# Substitutions in a minibinder for a DUF3168 protein

A phenylalanine on a strand of the target, a DUF3168 domain-containing protein, lay against two helices of a 69-residue minibinder. Beside it were a second phenylalanine, a tyrosine and several charged side chains.

Target sequence: MLTLADVKDWLKGFQVGEHFYCGKIDSKPEKTIGVYQRKPSGQPRVALGGLENTSYEVKQISVLVHWNQYSSQTEEAAASLYEKIRSAGEEGLTIRDTRVFFIRMEVPEPVDVGTDEGGIYERVIWFDVIYERSE

Starting binder: DREREEMEALVRAFRRILRNPEDLSDGAWEFALDILREILKHPEYFDLLDAKDYEDAAFVAEEVQRRRQ

Backbone model:
Amino acid sequence: MLTLADVKDWLKGFQVGEHFYCGKIDSKPEKTIGVYQRKPSGQPRVALGGLENTSYEVKQISVLVHWNQYSSQTEEAAASLYEKIRSAGEEGLTIRDTRVFFIRMEVPEPVDVGTDEGGIYERVIWFDVIYERSE
Amino acid sequence: DREREEMEALVRAFRRILRNPEDLSDGAWEFALDILREILKHPEYFDLLDAKDYEDAAFVAEEVQRRRQ
């Protein structure tokens, strides 16, 4: 089963960001990348990867790009990470020991979500990982 | 067009999966079949498929059927 920690370690290899976490964190220094699983809103409505498909699975990922006080630098960092994720999905890949068939970007670009309380700009990237079910 | 770009990405994934059919797991075969089903719901995207893709489609359908028995 593909875990959030596996996805986090995979993202670390793209060399965008300096701090990486999954789950909750008390404070985020600049250039922090957070990895979360999205909750589906109701039943799945996308034809690919429904519950009836028991031979492969879909993990729904949200990536928080928590960058710095400069909107343009935050945009550039998030766009760089987005393109690296998208590009990796163009070829088959393995995340840790899990064979990944496809990466579906759920947004056309990183979504600007403003700043946190400290004035740090943040962007969110949503994508799905379609991967081989393991025993 | 965002939807067409998604269908193009699915066609590329389909062709990539079928590049080495002897190495495919049950999950790979079923995902390949689900790609075909999604594209074939939309006649406006049939131009994305070539003759090789249609030959592969028949093979995928047969192989998934065989593996489910």

All structures and outcomes here came from computational predictions of the interface, and none was measured.

That central residue was the target's Phe102. The binder met it with Ala9, Leu10 and Ala13 from helix 1, and Phe31 from helix 2. Each mutant was built from and compared with the baseline, the best design up to that point.

## E6Q/L24Q

Binding-wise, the E6Q/L24Q mutant was predicted to be about unchanged. In helix 1, binder Glu6 gave up a salt bridge with target Arg104, and the neutral Gln6 hydrogen-bonded to the backbone of target Met105. In a binder loop, Gln24 turned a marginal contact with target Arg99 into a hydrogen bond. Gains and losses may have cancelled, and the baseline stayed.

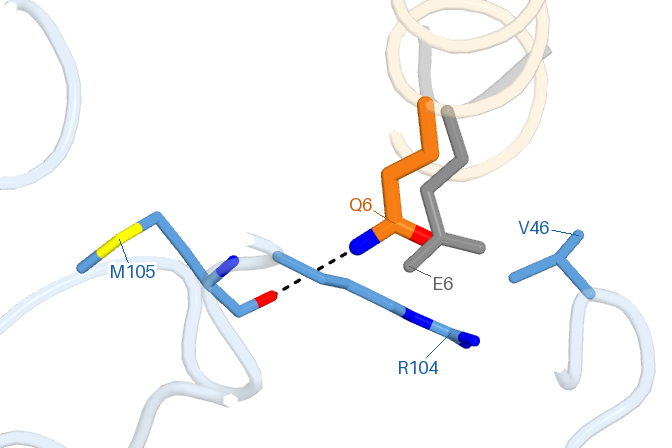
E6Q near target Val46, Arg104 and Met105, with the old side chain gray, the new one orange and target residues blue. These views use one predicted model apiece and draw its polar contacts as dashes; the discussion ignores those that don't recur across predictions.

## A9S/A51G

In the A9S/A51G mutant, the modelled interaction was essentially preserved. Binder Ser9 still rested against target Phe102, and its hydroxyl added a hydrogen bond to target Glu90. Position 51, in binder helix 4, made no lasting contact either way. With no net gain, neither substitution was kept.

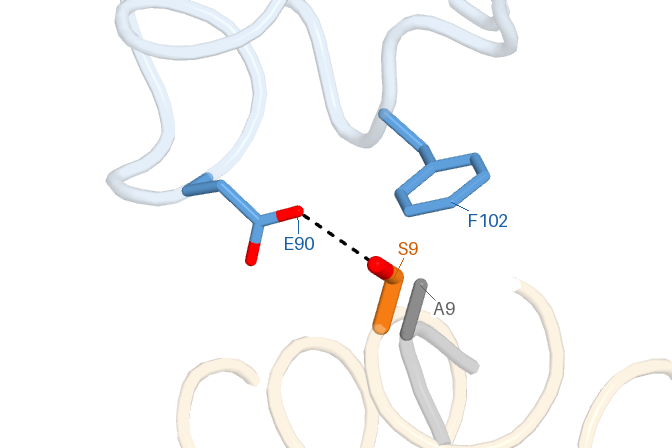
A9S beside target Glu90 and Phe102.

## R2M/E38M

Following R2M/E38M, predicted binding was largely unaltered. Both methionines found nonpolar partners where charged residues had only grazed the target: binder Met2 against target Val107 and Pro108, and binder Met38 against target Val46. Binder Glu30 gained a hydrogen bond to the target's Ser55 backbone. However, binder Arg16 lost touch with target Gly92, and binder Phe31 with target Leu48, perhaps offsetting the gains. The baseline stood.

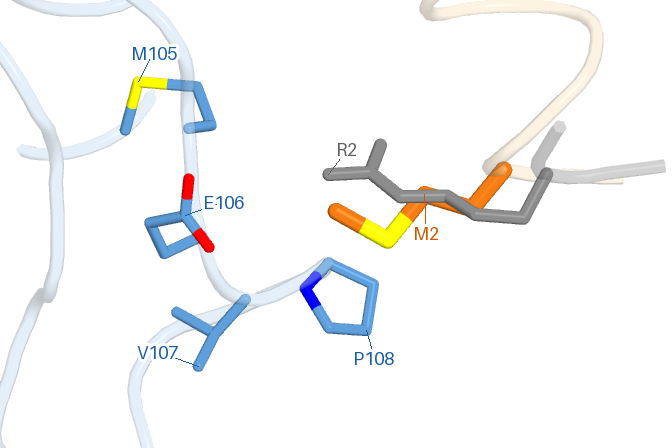
R2M beside target Met105, Glu106, Val107 and Pro108.

## A13V/E30A

Predicted affinity fell after A13V/E30A, and the complex could not be modelled reliably. Binder Ala13 had sat against target Phe102, where a branched valine may not fit. Binder Glu30 had only brushed target Ser55 and Tyr56, though its loss could also have mattered. Both substitutions were dropped.

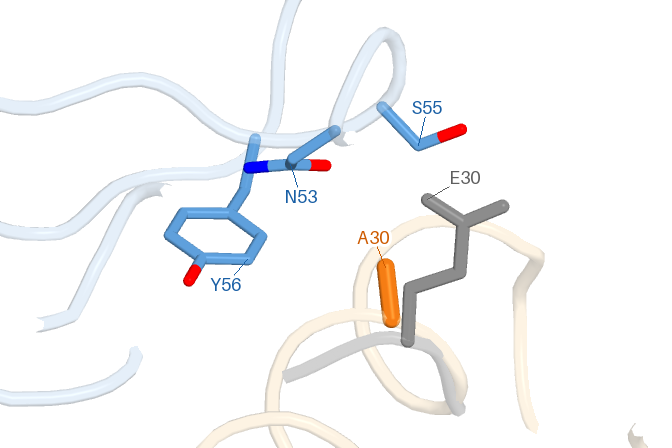
E30A near target Asn53, Ser55 and Tyr56.

## R16N/R19N/I35M

Against the target, R16N/R19N/I35M was predicted to perform far worse than the baseline and was discarded, its position uncertain. Binder Arg16 had hydrogen-bonded to the backbones of target Glu90 and Phe101 while lying along Glu91 and Gly92. Asparagine is probably too short to do the same. Binder Arg19 and Ile35 had only skimmed target Glu91 and Leu48 respectively, making Arg16 the likeliest loss.

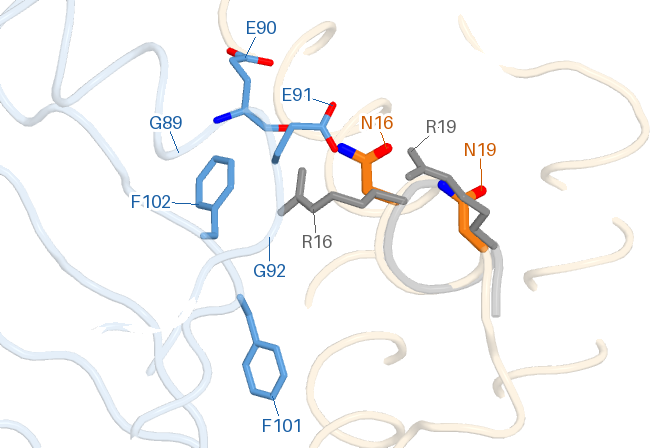
R16N/R19N laid onto the earlier design's pose, near target Glu90, Glu91, Gly92 and Phe101.

## R16T/D26T

The R16T/D26T mutant was severely impaired in predicted binding, with no dependable placement on the target. Threonine lacks the reach and the guanidinium group that let binder Arg16 donate hydrogen bonds to the target backbone. Binder Asp26, in helix 2, had only fleeting contact with target Ser55. The pair was set aside.

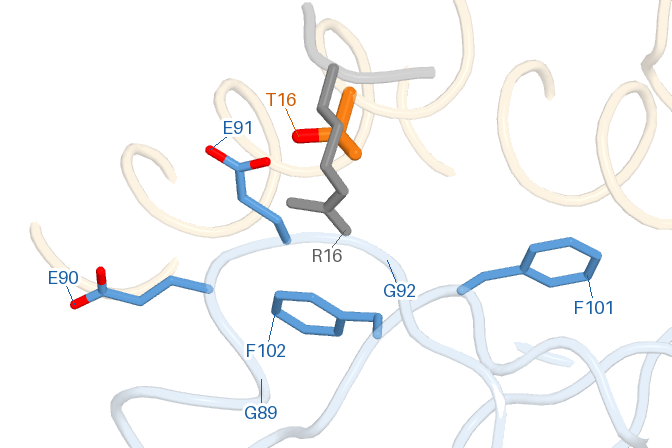
R16T near target Glu90, Glu91, Gly92 and Phe101.

## E6W/R16M

In the E6W/R16M mutant, the computed interaction was greatly weakened, and no trustworthy complex emerged. Methionine offers much of binder Arg16's length but cannot donate its hydrogen bonds. Binder Trp6 also removed the charge that had paired with target Arg104, so the causes could not be separated. Neither was retained.

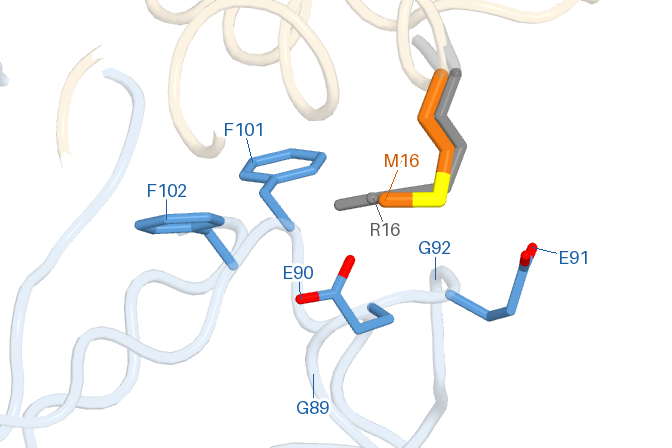
R16M laid onto the earlier design's pose, near target Glu90, Glu91, Gly92 and Phe101.

## D1S/R2F/A9S

Following D1S/R2F/A9S, predicted binding was enhanced, and this mutant became the baseline. Where binder Arg2 had made glancing contact, Phe2 settled against target Met105, Glu106, Val107 and Pro108. Binder Ser9 again bonded to target Glu90, while position 1 stayed clear of the target. Binder Glu30 gained the Ser55 backbone bond, and binder Arg16 slipped off target Gly92.

A broad ring plausibly suits this largely nonpolar stretch better than arginine, and it covered more than methionine had. No mutant isolated its contribution, however.

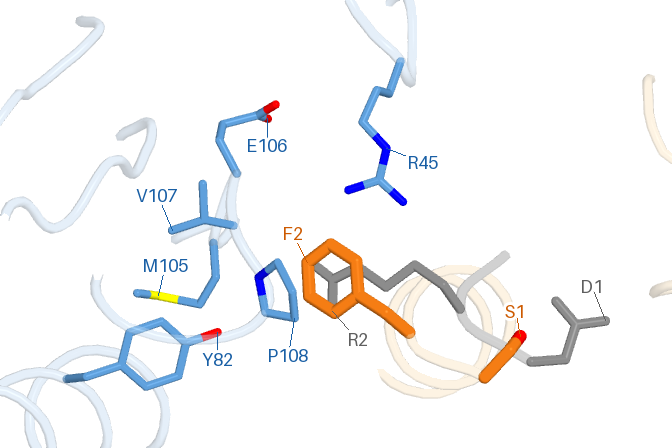
R2F and D1S, with target Met105, Glu106, Val107 and Pro108.

## M7F/S9A/E38A

Expected affinity dropped sharply after M7F/S9A/E38A, leaving the binding mode unresolved and the baseline in place. S9A removed the hydroxyl that bonded to target Glu90, but the starting binder had managed with alanine there. Binder Met7 had no stable target contact, and binder Glu38 only grazed target Ala47 and Leu48. The contacts did not explain so large a loss.

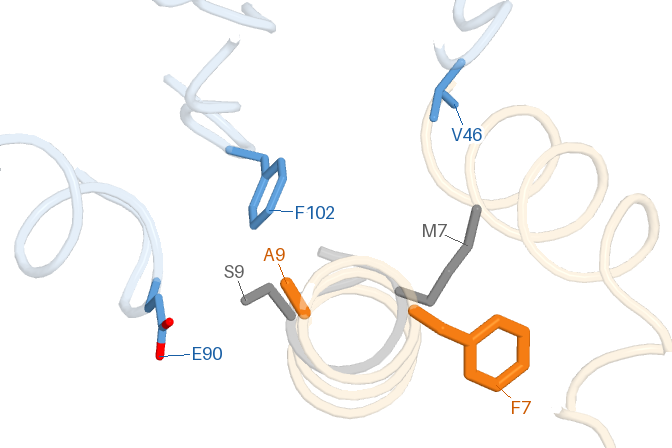
S9A and M7F laid onto the earlier design's pose, near target Val46, Glu90 and Phe102.

## R12D/R16M/K41Y

The R12D/R16M/K41Y mutant fared far worse than the baseline in the prediction and was rejected, having no reliable docked position. Binder Arg12 had formed a salt bridge with target Glu90, which aspartate would be expected to repel. R16M again removed the donors for the nearby target backbone. Binder Lys41, in helix 2, had scarcely reached target Ala47.

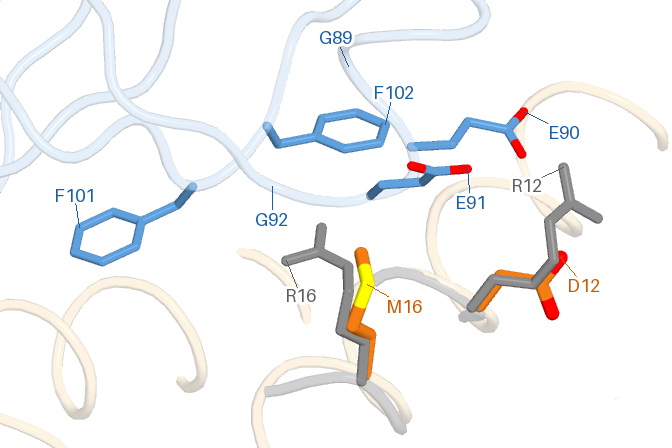
R16M and R12D laid onto the earlier design's pose, near target Glu90, Glu91, Phe101 and Phe102.

## R16I/F31Y

Binding-wise, R16I/F31Y was predicted to be heavily impaired, and its placement was doubtful. Binder Phe31 had nestled among target Leu48, Tyr56, Phe101, Phe102 and Ile130, a hydrophobic setting where a hydroxyl might lack a partner. Yet every mutant lacking binder Arg16 had fared this badly, so the tyrosine could not be judged separately. Both were discarded.

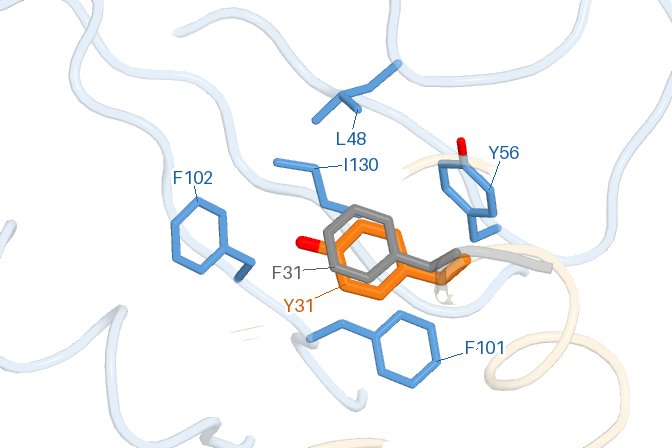
F31Y laid onto the earlier design's pose, among target Leu48, Tyr56, Phe101, Phe102 and Ile130.

## L18M/F46Y

In the L18M/F46Y mutant, the modelled interaction was strengthened, and both substitutions joined the baseline. Neither binder position 18, in helix 1, nor 46, in helix 3, made sustained target contact before or after. An effect on the binder's own fold was possible, but the contacts offered no explanation.

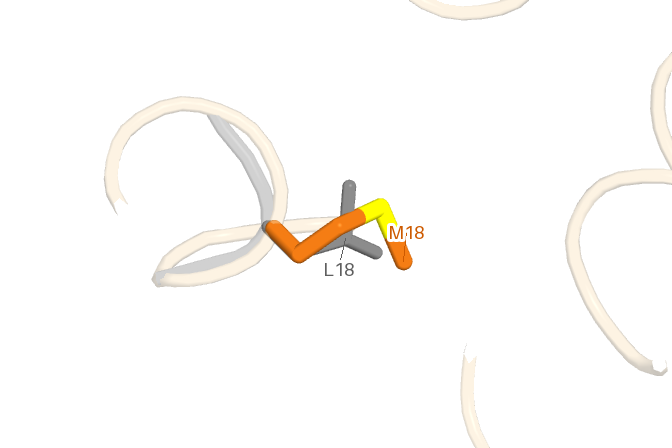
L18M, with no target residue close enough to draw.

## E6Q/R37M

Following E6Q/R37M, computed binding improved, giving a new baseline. Binder Glu6, by then salt-bridged to target Arg45 and Arg104, gave way to a glutamine bonded to the target's Met105 backbone. In binder helix 2, Met37 lightly touched target Leu48, which Arg37 had not. Binder Arg16 also regained target Gly92. E6Q had been neutral alongside L24Q, so the gain may have depended on Met37 or on the intervening substitutions.

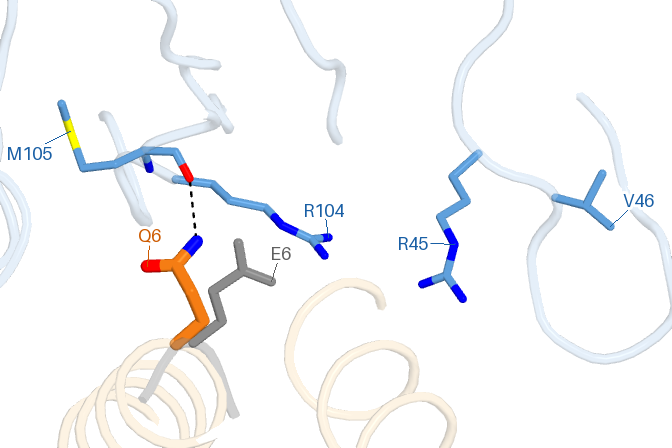
E6Q near target Arg45, Val46, Arg104 and Met105.

## L24Q/L33Y

Predicted affinity after L24Q/L33Y was about the same. Binder Gln24 again hydrogen-bonded to target Arg99, and Tyr33, in binder helix 2, leaned against target Leu48. Neither leucine had held a target contact. The new contacts may have been too peripheral to matter, and the baseline remained.

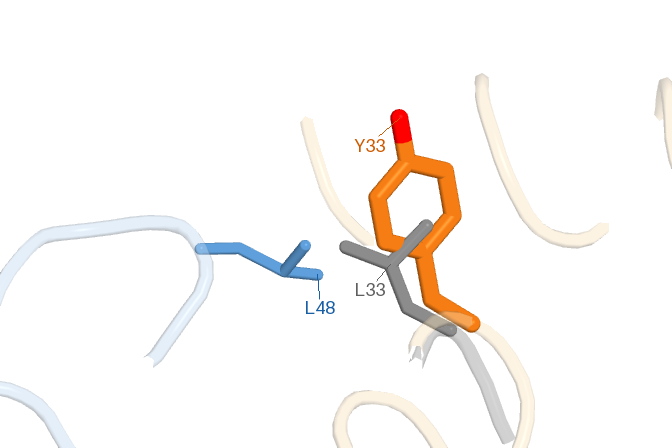
L33Y beside target Leu48.

## L49M/F59R

Against the target, L49M/F59R was predicted to perform on a par with the baseline and was not adopted. Binder position 49, in a loop, and 59, in helix 4, stayed out of the interface, consistent with that result. Binder Glu30 did settle against target Ser55, without evident benefit.

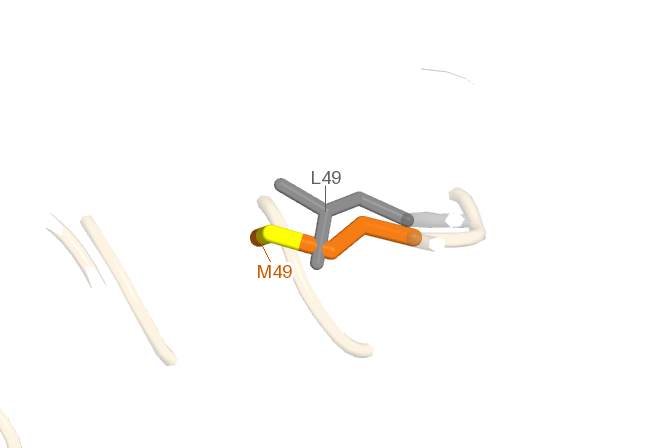
L49M, with no target residue near enough to draw.

## F2L/L10F/R68K

The F2L/L10F/R68K mutant was far weaker in predicted binding and was dropped. Of the target stretch from Met105 to Pro108 that binder Phe2 had covered, Leu2 reached only Pro108. Binder Phe10 kept target Phe102 and added Arg104, while binder Arg16 lost target Gly92. In binder helix 4, R68K swapped a faint contact with target Gly49 for one with Leu51. Lost coverage at position 2 probably hurt, though the bulkier Phe10 may also have shifted the helix.

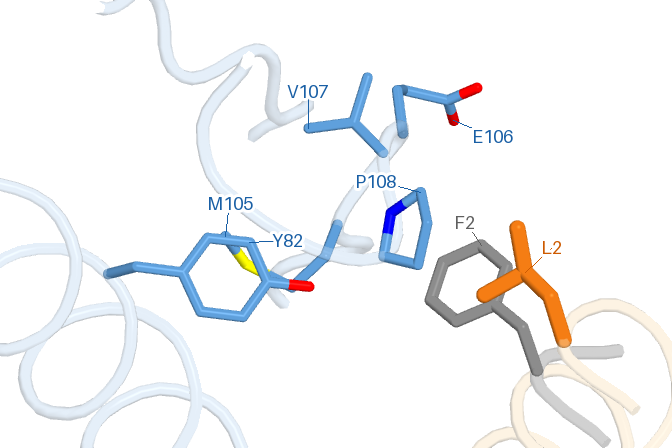
F2L beside target Tyr82, Met105, Glu106, Val107 and Pro108.

## E38S/I39M

In the E38S/I39M mutant, the predicted interaction was weakened, so the baseline held. In binder helix 2, Ser38 gained a hydrogen bond to the target's Ala47 backbone, where Glu38 had no persistent contact. Position 39 remained outside the interface. The contacts did not account for the decline.

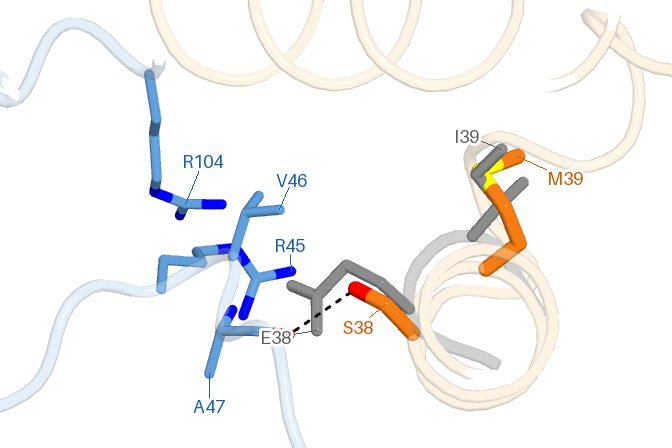
E38S/I39M near target Arg45, Val46, Ala47 and Arg104.

## A28T/A61L

Following A28T/A61L, modelled binding was greatly reduced, with no credible arrangement of the complex. Binder Ala28, in helix 2, had lain against target Phe101, where a branched, polar threonine may be too large. Binder Ala61, in helix 4, was away from the interface, although leucine there could have disturbed the fold. Neither was carried forward.

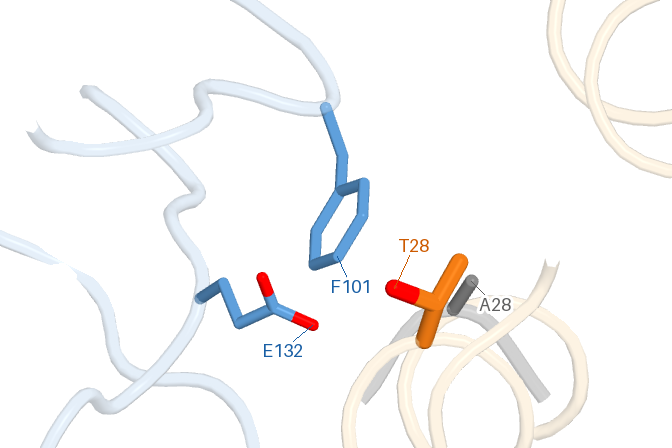
A28T laid onto the earlier design's pose, near target Phe101 and Glu132.

## The final design

The best design carried D1S/R2F/E6Q/A9S/L18M/R37M/F46Y. It was predicted to bind far better than the starting design, with a confidently modelled interface.

Final binder: SFEREQMESLVRAFRRIMRNPEDLSDGAWEFALDILMEILKHPEYYDLLDAKDYEDAAFVAEEVQRRRQ

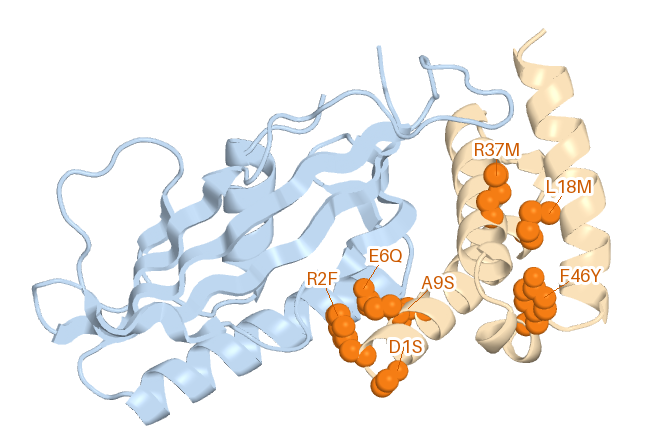
The whole final complex, with the target pale blue, the binder pale orange and side chains that differ from the start as orange spheres.

## What this target wants

The predictions favored a hydrophobic center over target Phe101 and Phe102, made of binder Leu10 and Phe31 with small residues at 9, 13 and 28. They also favored an aromatic ring at binder position 2, spanning target Met105 to Pro108.

Around that center, they favored binder Arg16 bonding to the backbones of target Glu90 and Phe101, with binder Arg12 and Ser9 also engaging Glu90. The best design's other hydrogen bonds ran from binder Gln6 and Glu30 to the target's Met105 and Ser55 backbones, and from binder Ser25 and Asp34 to target Glu132 and Tyr56.

The predictions argued most consistently against replacing binder Arg16. More tentatively, they disfavored branched residues at binder positions 13 and 28, an acid at 12, and leucine at 2 combined with a larger residue at 10. Since substitutions always came in groups, each of these preferences is an inference, and extra contacts at the rim did not reliably improve predicted binding.